# Editing a minibinder against a Chloroflexota response regulator

The target was a response regulator receiver protein from Chloroflexota, possibly a single domain of a longer chain. Its binding site combined a helical face, bearing methionines, arginines and a tryptophan, with neighbouring loops and the start of another helix.

Target sequence: MRLLIAEDDAMNRDMIARRMRWEGFAITLANDGAEALHLARTEMPDLILLDMGLPKQNGWEVARQLKSDDATRHIPIIALTAYVLPEDRIKGLASGCDAYELKPIDFERLIQRIHDLTSDPAAP

The binder was a 66-residue design with two helices.

Starting sequence: SPLSPERRAELRELARLARGLAEIQYRKYRALLAAGKDGTEEYRLHLRNYRGFMRNYREYQRKLAA

Co-folded model of the target and the binder:
Amino acid sequence: MRLLIAEDDAMNRDMIARRMRWEGFAITLANDGAEALHLARTEMPDLILLDMGLPKQNGWEVARQLKSDDATRHIPIIALTAYVLPEDRIKGLASGCDAYELKPIDFERLIQRIHDLTSDPAAP
Amino acid sequence: SPLSPERRAELRELARLARGLAEIQYRKYRALLAAGKDGTEEYRLHLRNYRGFMRNYREYQRKLAA
Repeated sequence: MRLLIAEDDAMNRDMIARRMRWEGFAITLANDGAEALHLARTEMPDLILLDMGLPKQNGWEVARQLKSDDATRHIPIIALTAYVLPEDRIKGLASGCDAYELKPIDFERLIQRIHDLTSDPAAP
Repeated sequence: SPLSPERRAELRELARLARGLAEIQYRKYRALLAAGKDGTEEYRLHLRNYRGFMRNYREYQRKLAA
């Protein structure tokens, strides 16, 4: 299973990537929203982990663009956010994100969410 | 089942990263505390982040001990 991870902080990105590789995922990394949009089209990942705190771009807008594009709209998106404000949840739902996870990441919970979104018949 | 040496090495790197991230957050919330800003959202965020990275660290240590 292939994941695209969009995260701009190098240490956070490295830990997330290493932890997901340790679980057996193939990882593509994006440092910003533009790279995430491009790599989603060219790498065709099975799921996207999208940090909403990306620099220069609204992560919710990135999600909306992915979901409005026929080439990428089928790809599940898990939003990673530092805050659970009511406005952020509404924006997350309006953007079409499939799930919402708080940072710092609970990796066991995240892995279960990835399996739930990518495989209905897989037993936990 | 026992972890291979390669998988154990990966867990050690993960533990090192988690502890480094936790240390960064620790310094930030302690600085805010020393400045009398422990009632702020910024303080609460760094404290939450510290606790989360330490939880990740302990997860990796538990896996190494198994």

All structures and outcomes here were computed, not measured, with each effect resting on a model's assessment of the predicted interface. Each variant was made from and compared with the baseline, the best design up to that point. Edits always refer to binder residues.

## E13→D + L14→Y

In the binder's first helix, E13 grazed target R18, while L14 lay against target R18, R19 and W22. With both edits introduced, the predicted verdict for binding was severe impairment. The model could not place this variant reliably. A bulky tyrosine may not have fitted where leucine sat, but the edits were not tested separately.

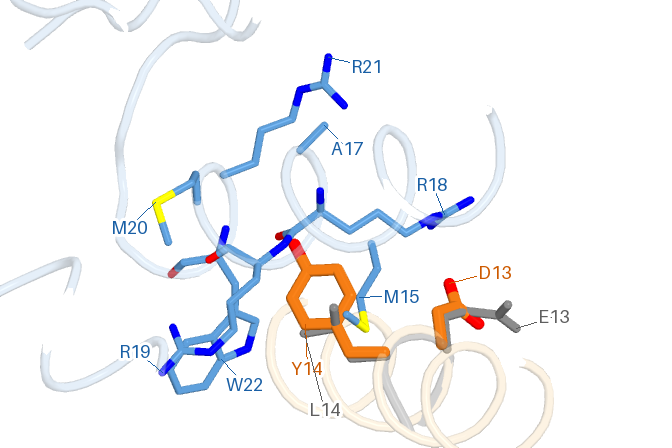
E13→D + L14→Y laid onto the earlier design's pose near target R18, R19 and W22, with old side chains gray, new ones orange and target residues blue. These views use one predicted model apiece and draw its polar contacts as dashes; a bond that most other predictions lack is treated as absent in the text.

## R44→A

R44, in the binder's second helix, had no lasting contact with the target. Trimming it to alanine was likely neutral for binding, and the edit was not kept. Alanine made no stable contact either, suggesting that this side chain contributed little to the interface.

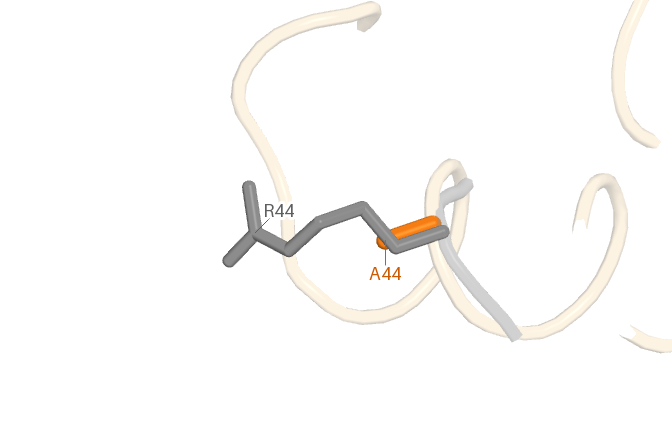
R44→A, with no target residue near enough to be drawn.

## R7→F + L17→N

On the first helix, binder R7 rested on target W22 and hydrogen-bonded to its backbone, while L17 touched target D14 and M15. This variant's predicted binding was far weaker than the baseline's. No dependable pose emerged. Phenylalanine lacks a side-chain hydrogen-bond donor, and polar asparagine is a poor partner for methionine, so either edit could have been responsible.

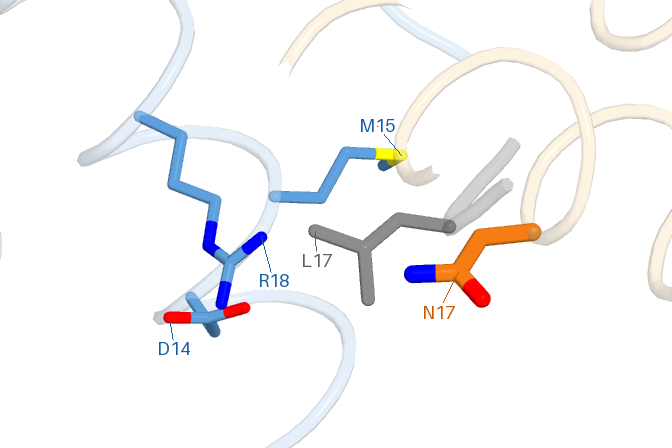
L17→N beside target D14, M15 and R18.

## L11→Q + L21→F

Also on the first helix, binder L11 met target W22, and L21 met target M11 and M15. When both were replaced, the computed result was a large loss of binding. The bound arrangement was uncertain. Glutamine may have weakened a nonpolar contact, or the rigid phenylalanine ring may have crowded the methionines.

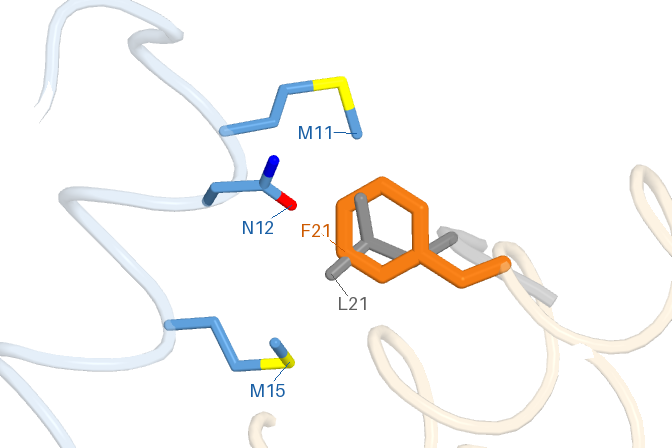
L21→F beside target M11, N12 and M15.

## R7→L + K63→I

Binder R7 and K63 reached target W22 from different helices, with R7 bonding to its backbone and K63 also lying near the like-charged target R19. The paired edits were predicted to be highly detrimental to binding. The model settled on no clear pose. Shorter, branched side chains perhaps lacked the reach or polar tips needed here, though neither edit could be singled out.

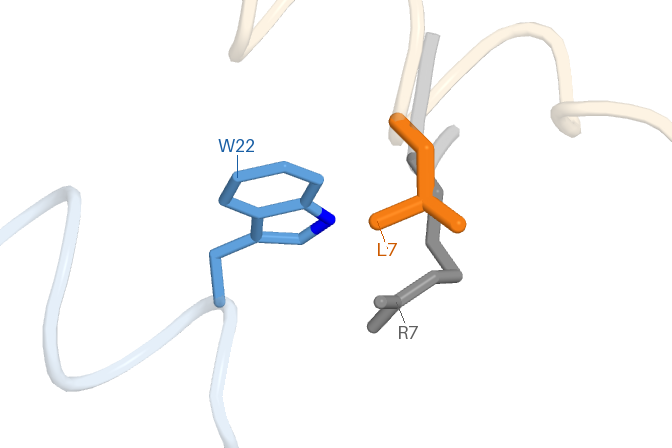
R7→L beside target W22.

## L17→V

This edit shortened the first-helix leucine that lay against target D14 and M15. Modelled binding was on par with the baseline, which stayed unchanged. Valine still touched target M15 but no longer D14, and binder R55 gained contact with target D106. A smaller hydrophobic side chain apparently sufficed here.

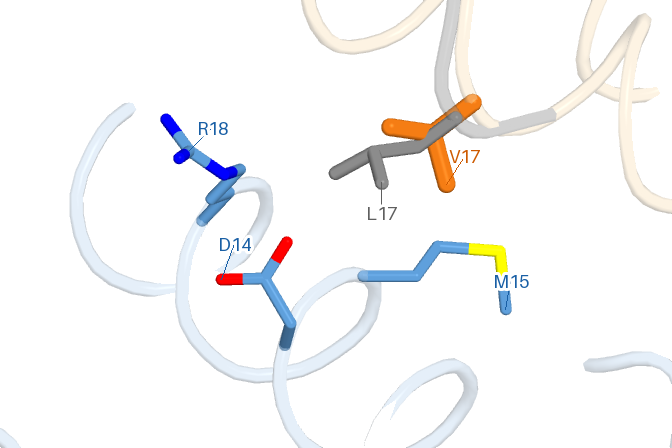
L17→V near target D14, M15 and R18.

## N56→I + E59→W

On the second helix, binder N56 hydrogen-bonded to the backbone of target I105 and touched F107. Binder E59 formed a salt bridge with target R19, close to the like-charged target E108. With these edits in place, the predicted verdict was impairment. No trustworthy pose was available, but isoleucine cannot supply asparagine's side-chain hydrogen bond and tryptophan cannot form a salt bridge. Either loss may have mattered.

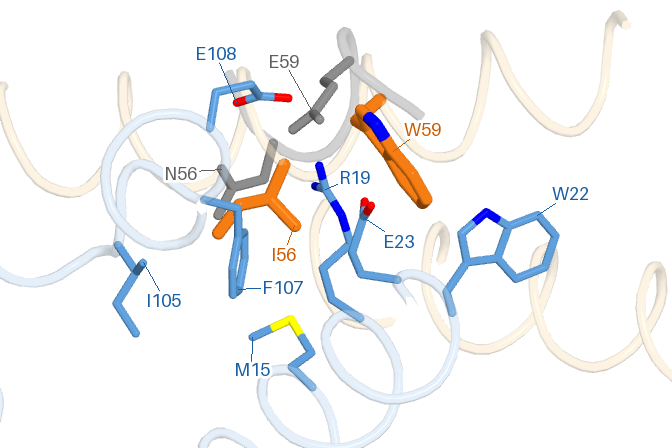
N56→I + E59→W among target R19, I105, F107 and E108.

## F53→Y

Binder F53, on the second helix, sat against target M15 and P104, spanning the helical and loop parts of the site. Adding a hydroxyl to its ring was predicted to be highly beneficial, and this variant became the baseline. Tyrosine preserved the packing and formed a hydrogen bond to target N12. The likely advantage was that it reached a polar partner without giving up the ring's fit.

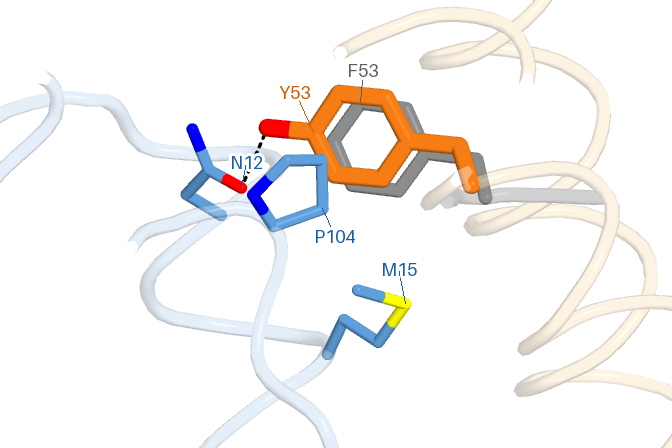
F53→Y beside target N12, M15 and P104.

## R7→K

Binder R7, early in the first helix, leaned on target W22 and bonded to its backbone. The lysine variant's expected binding matched the baseline's, so arginine stayed. Lysine retained the packing and a hydrogen bond to that backbone, suggesting that either long, positively charged side chain could serve.

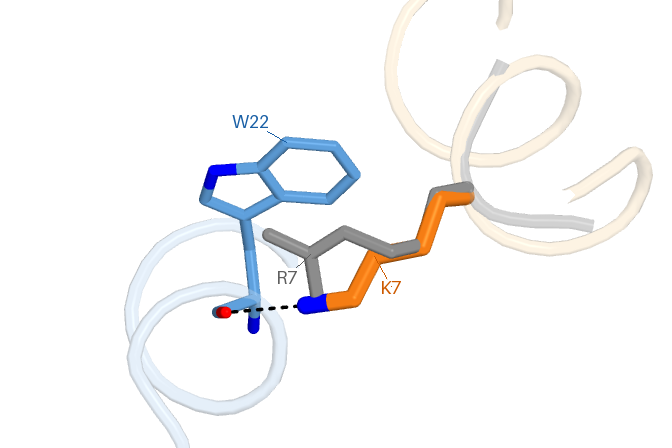
R7→K next to target W22.

## L17→Q

Here an amide replaced the nonpolar tip of binder L17, which had touched target D14 and M15. Once glutamine was introduced, predicted binding fell sharply. It hydrogen-bonded to target D14 and still touched M15. Elsewhere, binder L14 traded target M15 for W22, and binder R55 gained contacts with target I105 and D106. The new bond probably did not repay the cost of taking a polar group out of water and disturbing the packing around the methionine.

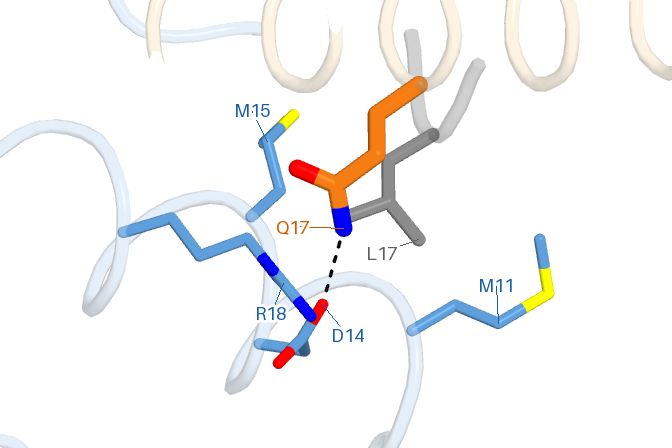
L17→Q among target M11, D14, M15 and R18.

## K63→V

Near the end of the second helix, binder K63 touched target W22 while sitting close to the positive target R19. Valine was predicted to be strongly detrimental relative to the baseline. It made no persistent target contact. Binder E59 also lost its salt bridge to target R19, and binder R55 its hydrogen bond to the backbone of target P104. Lysine's reach seemingly outweighed any repulsion from its charge.

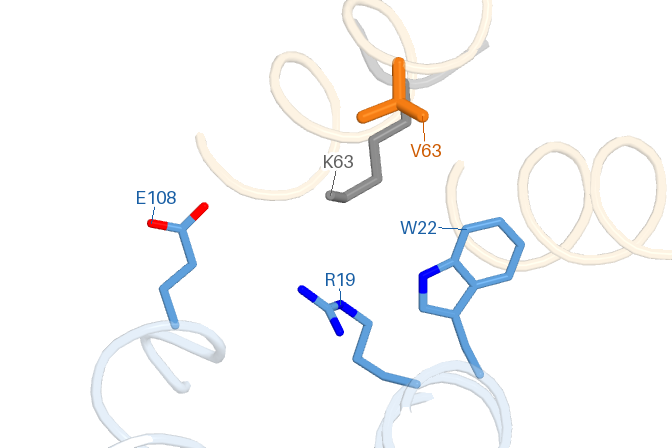
K63→V near target R19, W22 and E108.

## R7→K + R48→H

Binder R7 engaged target W22, while R48, on the second helix, hydrogen-bonded to the backbones of target loop residues A82 and K103. This variant's computed binding was stronger than the baseline's, and both edits were carried forward.

Lysine maintained the contacts with target W22. Histidine kept the bond to target K103, gave up A82 and settled against L102, while binder E13 lost touch with target R18. Because R7→K alone had been neutral, the gain probably came from histidine, whose compact ring can both pack and hydrogen-bond.

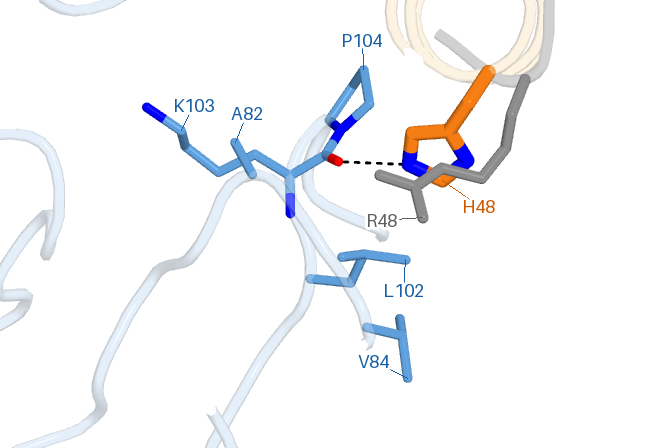
R48→H beside target A82, L102, K103 and P104.

## H48→N

Binder H48 now rested on target L102 and bonded to the backbone of K103. With asparagine introduced, the predicted verdict was severe impairment. The smaller residue lost those contacts and only brushed target P104. Hydrogen-bonding ability alone seemed insufficient, since the side chain presumably also needed the reach that histidine and arginine offered.

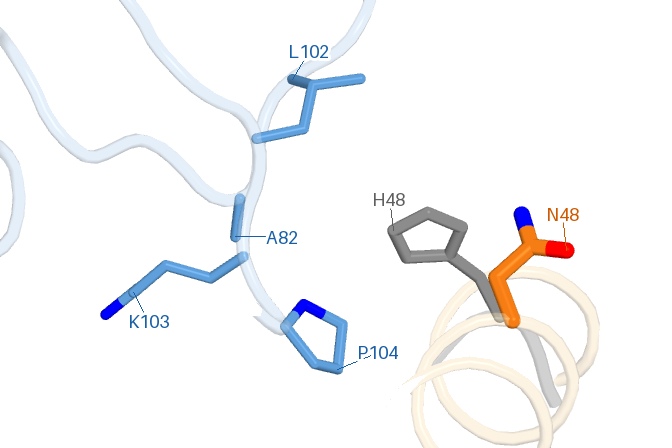
H48→N near target A82, L102, K103 and P104.

## L3→M

Binder L3, in the loop before the first helix, lay against target W22. Methionine was likely neutral for binding and was not adopted. It touched the same tryptophan, as might be expected of a similarly sized nonpolar residue. Binder E10, H48 and R55 gained contacts with target W22, Y83 and D106, respectively, but these brought no evident benefit.

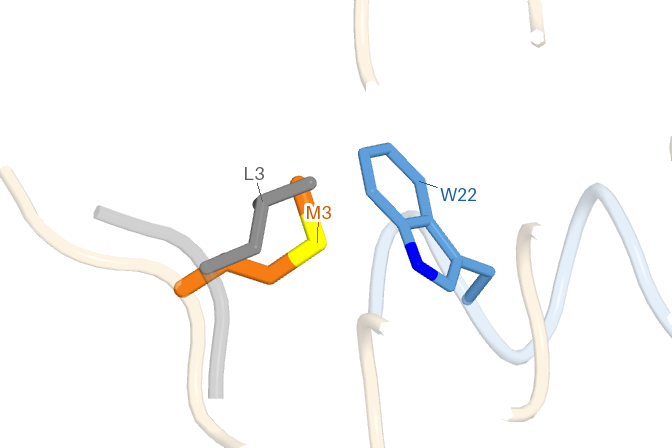
L3→M next to target W22.

## N49→F

On the second helix, binder N49 touched target P104. The phenylalanine variant's predicted binding was weaker than the baseline's. Its ring contacted target A82, K103 and P104, while binder E13 reached target R18 and binder H48 reached target P104. These added contacts did not explain the decline.

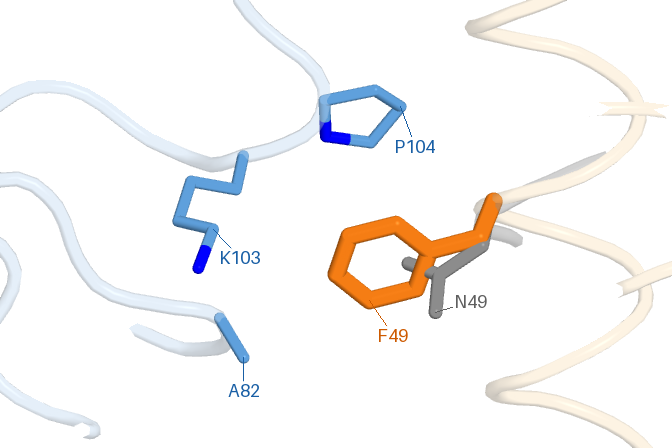
N49→F beside target A82, K103 and P104.

## Y60→F

Binder Y60, on the second helix, lay along target R19. Removing its hydroxyl was predicted to benefit binding, and the edit was kept. Phenylalanine stayed against target R19 and also met F107. A wholly nonpolar ring plausibly fitted better beside this aromatic neighbour, whereas the reverse edit at binder position 53 had found a polar partner.

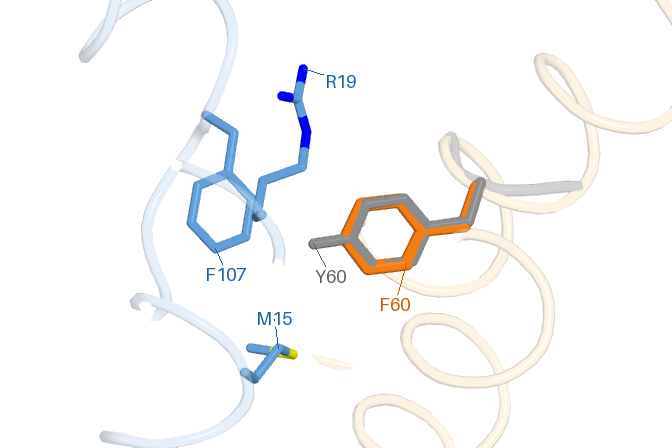
Y60→F among target M15, R19 and F107.

## The final design

The best design carried R7→K + R48→H + F53→Y + Y60→F. It was predicted to bind far better than the starting design, with a confidently modelled interface.

Final sequence: SPLSPEKRAELRELARLARGLAEIQYRKYRALLAAGKDGTEEYRLHLHNYRGYMRNYREFQRKLAA

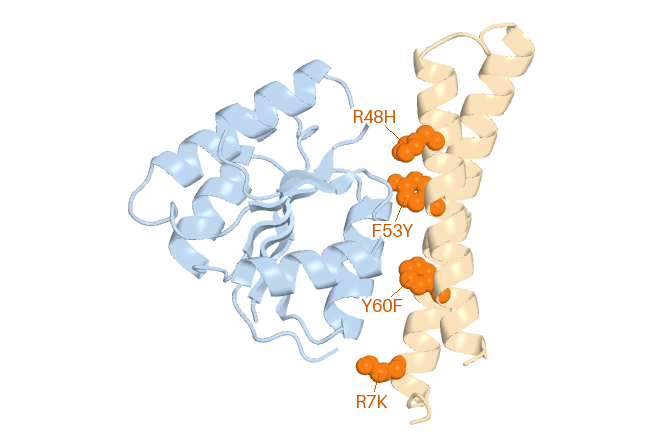
The whole final complex, with the target pale blue, the binder pale orange and side chains that differ from the start shown as orange spheres.

## What this target wants from a binder

Along the target's helical face, from M11 to W22, the predictions favored a nonpolar stripe of binder L11, L14, L17 and L21. Position 17 accepted valine but not glutamine. The other leucines were changed only in pairs of edits, so their individual needs remained less certain. Around target W22, the predictions favored long, positive side chains, with arginine or lysine at binder position 7 and lysine at 63. Leucine and methionine served equally at position 3.

Toward the target's loops, the favored designs offered hydrogen bonds to exposed backbone, from binder H48 to target K103, R55 to P104 and N56 to I105. Histidine was the preferred residue tried at 48. The binder's aromatic positions differed in their needs, with phenylalanine favored at 60 and tyrosine at 53. That tyrosine's bond to target N12 was absent from the final model, so the reason for its advantage stayed tentative.

The predictions argued against a polar side chain at binder position 17, short ones at 48 or 63, and a bulky ring at 49. Extra contacts alone were a poor guide, and the predicted gains came from edits that preserved a residue's main role while refining its fit.